# Designing a nanobody against a Hyphomonas lipocalin-like protein

A tryptophan on a β-strand marked the site, with tyrosines and a methionine nearby and charged residues around them. It belonged to our target, a lipocalin-like domain-containing protein from Hyphomonas.

The target sequence: MGLNPNYAAVSGRQQVTGRWAITLPGEFNRREEEAGLCFWRPGLTIWLTAYGAEDGMTIEQRLARDRGNASPEATDMVESHEDGVGRLSYRLAETRADGVIVNGLYSYVHGEAGQVMVAAYFDSDTDLEAARKVSASITYTG

The starting binder, a 113-residue nanobody: EVQLVESGGGVVQPGGSLRLSCVASRIDISGNPMAWYRQTPGNQRDWLATIPSPHAKAYADSVKGRFTVSRDNAKNTVYLQMNSLRPEDTALYYCRDLINGYWGQGTLVTVSS

A model of the two together, with the target as the first chain:
């Protein structure tokens, strides 16, 4: 199965906003929604929402908020704060009413004046590896 | 047919609170990113909050600290807790399933002194 021909196909570096960019490892469909930006291909759907930082909160405080809000069932939690950028990611598997497992990789990236939330829904370990590459590629440019 | 049905709107005074609900039927919203929007007459819908999972949340600047989105996947429901309401929050409030693109019909919130 390939990409949907009714949507743009993009690859490589993608500007999310004037402050944020990502790098896609291969070709993805792209669509812009009012709630954010979506990149997808068979087996991997990635939603990004960029938003402003809360007044008076440091990057450390925003990381602590995101960590505290994470599901107690989250796994593979990884956090860092280096070079003015805070990062948190974790996995969460959820079971739908019909028994289907939905696997998500949730990532938060914090800069001084803004932040990005990434929700990546993946089917396979190969798709998870691609999702991790996208999350790691998020750069704060402003 | 798939339906998203918002409820909980009403008339409140400035500084008041309301809790909106969005109940989905004929679609299982578990694992789908869901969002809240609002709309005033003559304007585009404004994004307010996105909730991809029970614990992952993002908010527009205009509502941070005042609004809280949550979900209960077992009840197929998304919530919006609105505190410290202001007259400019008067609008029709919608939920949306971002995977499938469905909209609800909206619930009216009026904040009036």

All structures and binding effects here were computed predictions, and none was measured in a laboratory. Residues were numbered sequentially along each chain, without an antibody scheme. Each candidate made one substitution in the best design so far, which we'll call the reference.

1. We began with P33V in CDR1, where proline rested against the target's W47 and Y121. The predicted binding outlook was strongly positive, and this became the reference. Valine kept the same partners, while binder I99 gained a backbone hydrogen bond to target R31. Perhaps valine fitted the rings better or eased a backbone constraint.

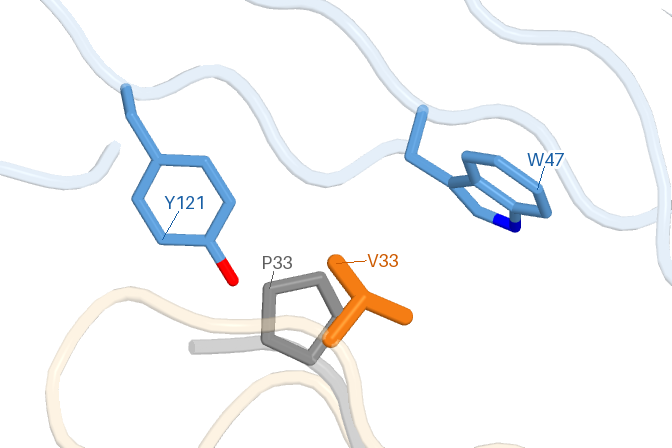
P33V beside target W47 and Y121, with the old side chain gray, the new one orange and target residues blue. Each close-up shows one of several predicted models, with close polar atoms joined by dashes; the description keeps to bonds found in a majority of the models.

2. P54R replaced a CDR2 proline that grazed target E94. As a result, much predicted affinity was lost, and the reference stood. The candidate could not be placed reliably, so its contacts offered no explanation. The loop may have depended on proline's rigidity.

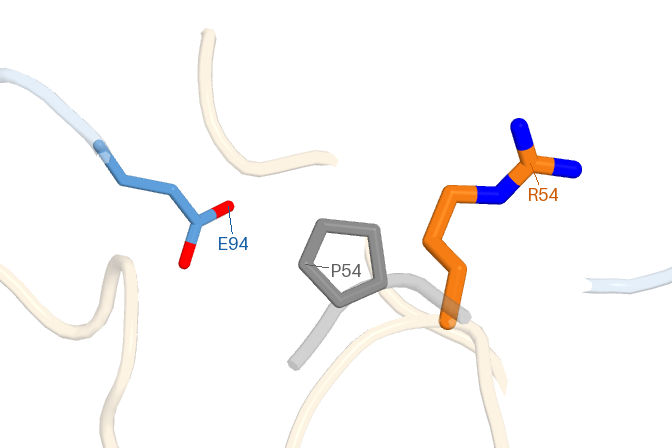
P54R with target E94.

3. V33I lengthened the CDR1 valine lying against target W47 and Y121. We'd expect weaker binding than the reference's, so valine stayed. Isoleucine met the same rings, but binder I99 lost its backbone bond to target R31, and binder A58 left target M117. The extra carbon probably overfilled a snug space.

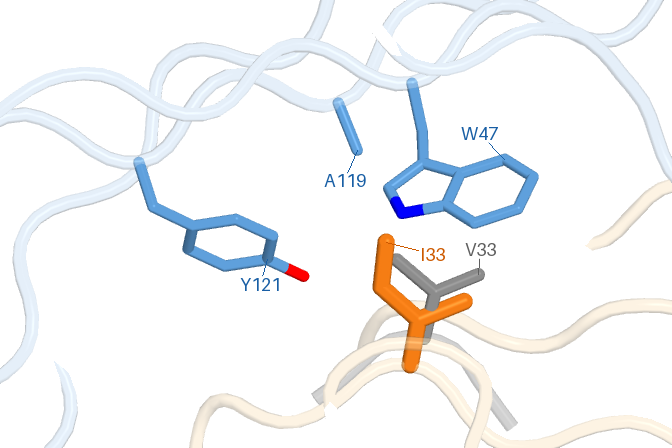
V33I with target W47, A119 and Y121.

4. H55T changed a CDR2 histidine that hydrogen-bonded to the target's N69 backbone and leaned on its A70 and S71. The candidate was expected to bind far more weakly than the reference and was dropped. Threonine kept A70 and bonded to target Y90, but lost N69 and S71, plausibly for lack of reach.

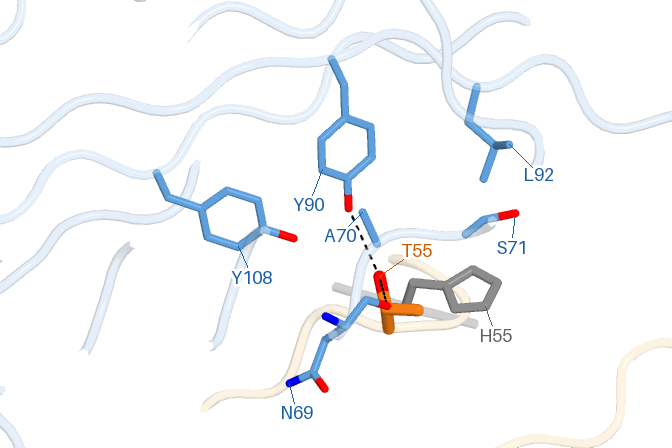
H55T with target N69, A70, S71 and Y90.

5. T50F altered a CDR2 threonine in light contact with target A35, W47, T49 and M117. Its modelled binding fell far short of the reference's, so threonine remained. No dependable arrangement of the complex emerged. With so many close neighbours, there may have been no room for a ring.

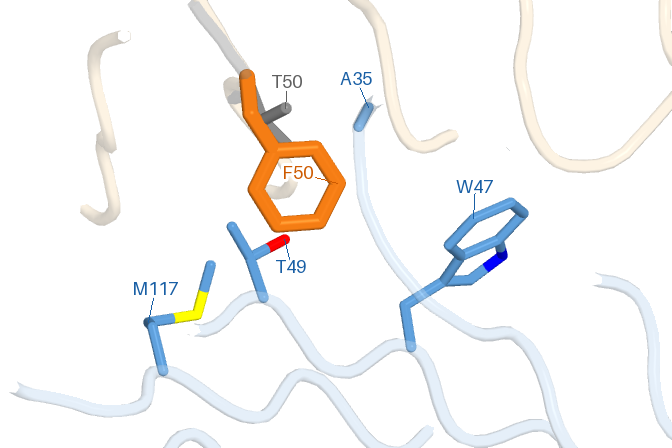
T50F among target A35, W47, T49 and M117.

6. Y59H exchanged a CDR2 tyrosine that brushed target Y51. The predicted outlook was neutral, and the reference was unchanged. Histidine brushed Y51 too, suggesting a peripheral position. Elsewhere, binder D61 gained a bond to the target's G52 backbone, while binder A58 parted from target T49 and M117.

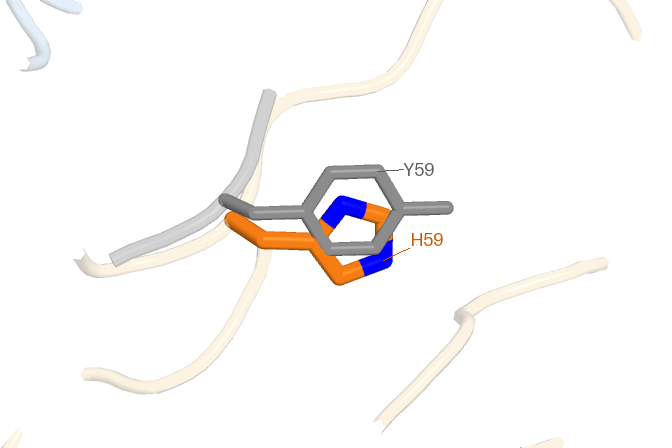
Y59H, with no target residue near enough to draw.

7. L98E replaced a CDR3 leucine that nestled against target A35 and W47, its backbone bonded to target R31. The substitution cost a great deal of computed affinity and was not kept. The resulting pose was too uncertain to read. Burying a carboxylate on a nonpolar patch, near the target's acidic E33, was probably unfavorable.

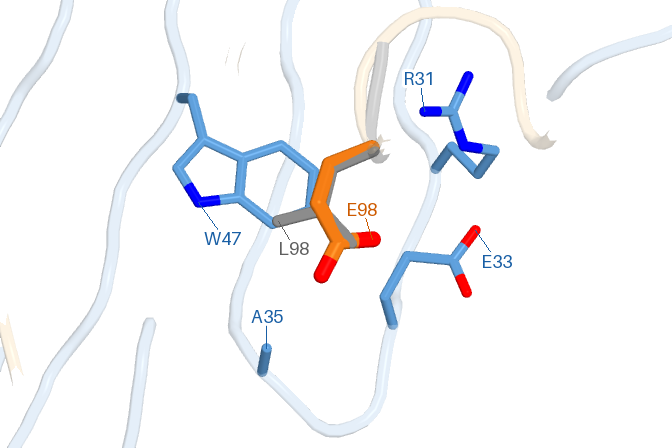
L98E with target R31, E33, A35 and W47.

8. A56L enlarged a CDR2 alanine that just reached target Y106, Y108 and M117. We'd expect weaker binding than the reference's, and alanine was retained. Leucine pressed more fully against those residues, so the contacts alone did not explain the result. The closer fit may have brought strain.

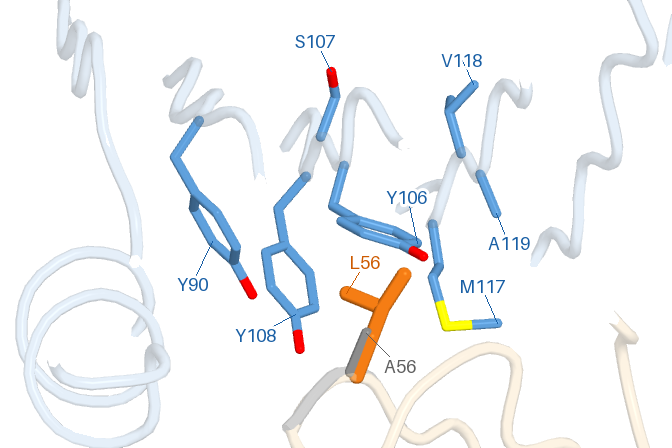
A56L with target Y106, Y108, M117 and their neighbours.

9. G101E gave a side chain to a CDR3 glycine that had no lasting contact with the target. The candidate was expected to bind more tightly, and it became the reference. Glutamate hydrogen-bonded to target Y7 and lay along target R31, forming a salt bridge. Binder L98 and I99 also gained contact with target E33 and T45, respectively, so the charge pair may have steadied the loop.

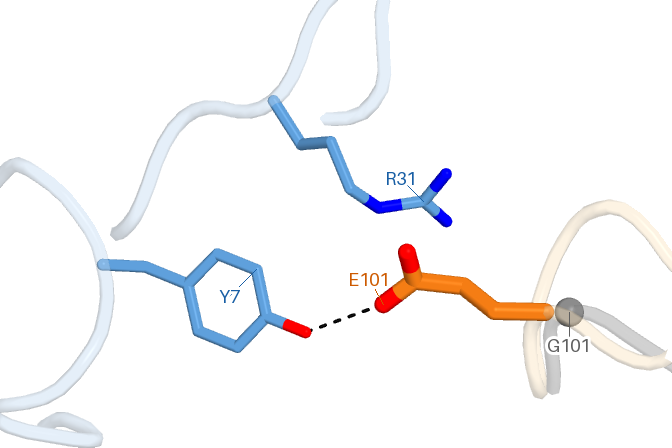
G101E with target Y7 and R31.

10. R96Y replaced the binder's CDR3 arginine, which formed a salt bridge with target E33 but sat near the similarly charged target R31. Its predicted binding greatly underperformed the reference, so arginine stayed. Tyrosine touched and hydrogen-bonded to E33, while binder Y37 lost its own bond there. Binder E101 now lay close to E33, suggesting that arginine had also buffered these two acids.

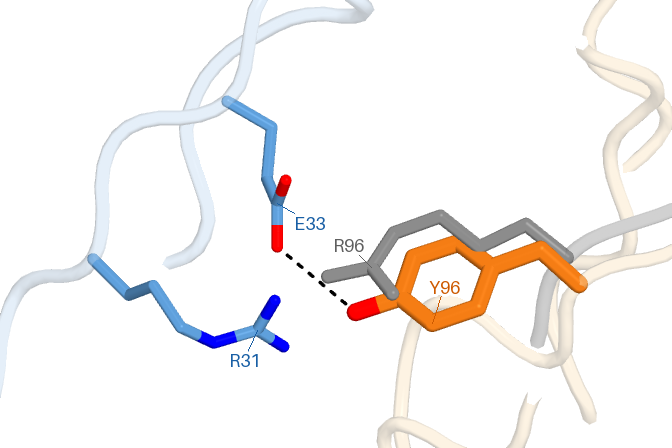
Binder R96Y with target R31 and E33.

11. E101F exchanged the CDR3 glutamate that bonded to target Y7 and paired with target R31. The computed outlook was strongly negative, and glutamate was kept. Phenylalanine lay against both residues without the hydrogen bond or salt bridge. Since glutamate also beat glycine, its polar chemistry seemed to matter more than filling space.

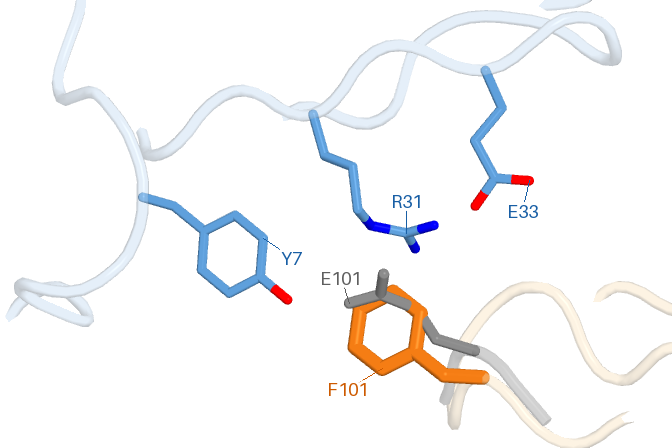
E101F with target Y7, R31 and E33.

12. G31L changed a CDR1 glycine that skimmed target V102 and Y121. Predicted affinity fell sharply as a result, and the reference held. Leucine reached target L92 and E94, and new backbone bonds formed, but the binder shifted. Its D28 lost packing against target R96, and its V33 against target Y121. Making room for leucine apparently displaced a better arrangement.

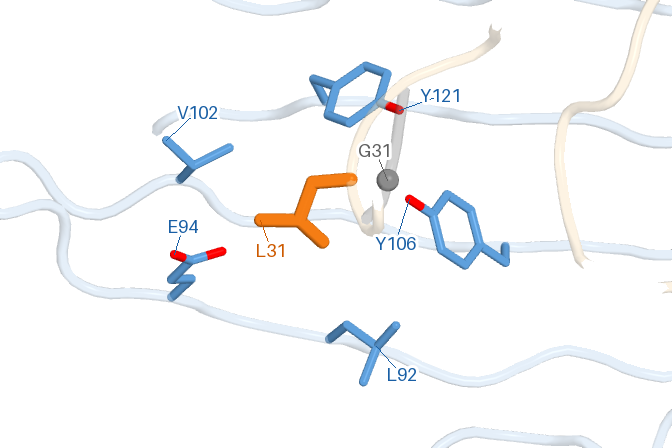
G31L with target L92, E94, V102, Y106 and Y121, the old binder overlaid on the new pose.

13. K57Y replaced a CDR2 lysine in glancing contact with target Y51 and M117. We'd expect far weaker binding than the reference's, so lysine remained. Tyrosine only grazed target Y51 and N69, and binder L98 lost touch with target E33. These modest changes did not account for so large an effect.

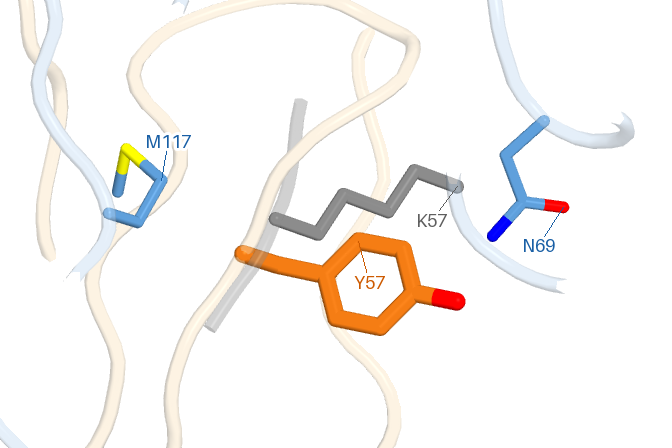
K57Y with target N69 and M117.

14. P52I altered a CDR2 proline seated on target M117 and A119, its backbone bonded to target Y121. The candidate was expected to bind much more weakly than the reference and was set aside. Isoleucine met target Y106 and M117 but lost A119 and the Y121 bond, while binder K64 let go of target G52 and E54. Proline's compact ring probably shaped the loop to suit this sheet.

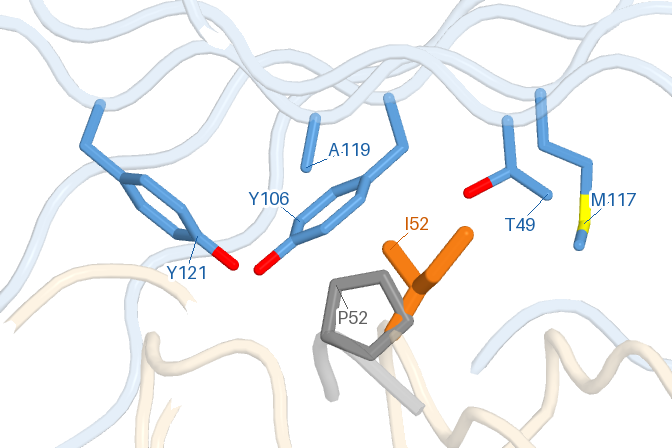
P52I with target T49, Y106, M117, A119 and Y121.

15. S30V changed a CDR1 serine that rested on the target's R96. Its modelled binding outperformed the reference, and the substitution was kept. Valine contacted target E94, R96 and V102, with a backbone hydrogen bond to that arginine. Binder D28 regained a bond to the target's A97 backbone, and binder T50 and I99 settled against target M117 and W47, respectively. Valine's methyl groups likely suited V102 and the nonpolar stems of the charged residues.

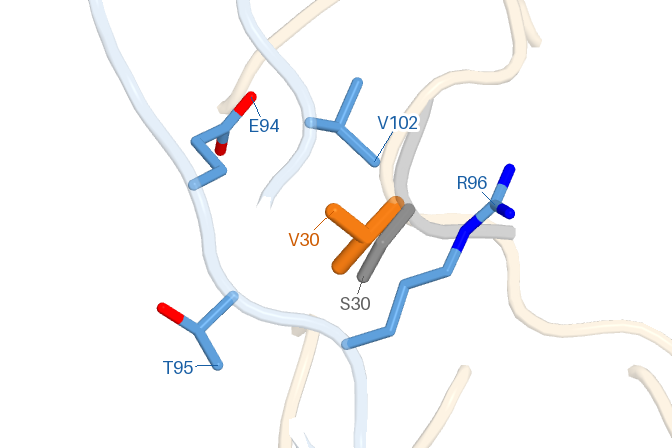
S30V with target E94, T95, R96 and V102.

The best design overall was P33V/G101E/S30V, predicted to bind far better than the start, with a confidently modelled interface.

Its sequence: EVQLVESGGGVVQPGGSLRLSCVASRIDIVGNVMAWYRQTPGNQRDWLATIPSPHAKAYADSVKGRFTVSRDNAKNTVYLQMNSLRPEDTALYYCRDLINEYWGQGTLVTVSS

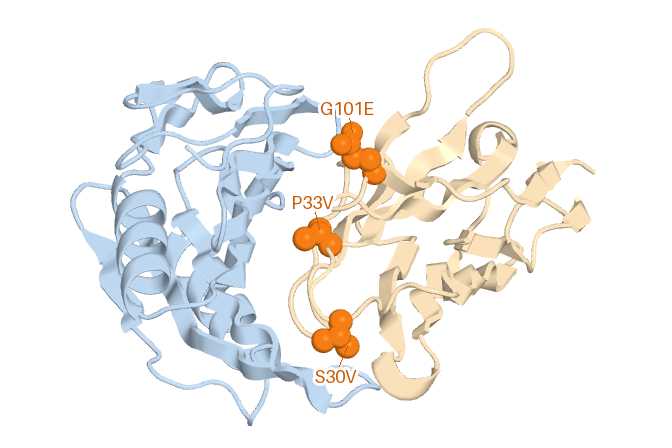
The final complex, with the target pale blue, the binder pale orange and the substituted side chains as orange spheres.

So what did this target want? On its aromatic sheet, the predictions favored nonpolar side chains of closely matched size: binder V33 against target W47 and Y121, binder P52 against target M117 and A119, and binder L98 against target A35 and W47. Valine at binder position 30 extended that packing toward target V102. The binder's framework Y37 and W47 also lined the interface, though neither was varied.

Around this patch, the predictions favored specific polar partners: an acid at binder 101 for target R31 and Y7, arginine at binder 96 for target E33, and histidine at binder 55 for the target's N69 backbone.

They disfavored extra bulk at binder positions 31, 50 and 56, isoleucine at 33, an acid at 98, and trading either salt bridge for an aromatic ring. They also favored keeping binder P54 and K57, a reminder that a residue making little contact was not necessarily free to change.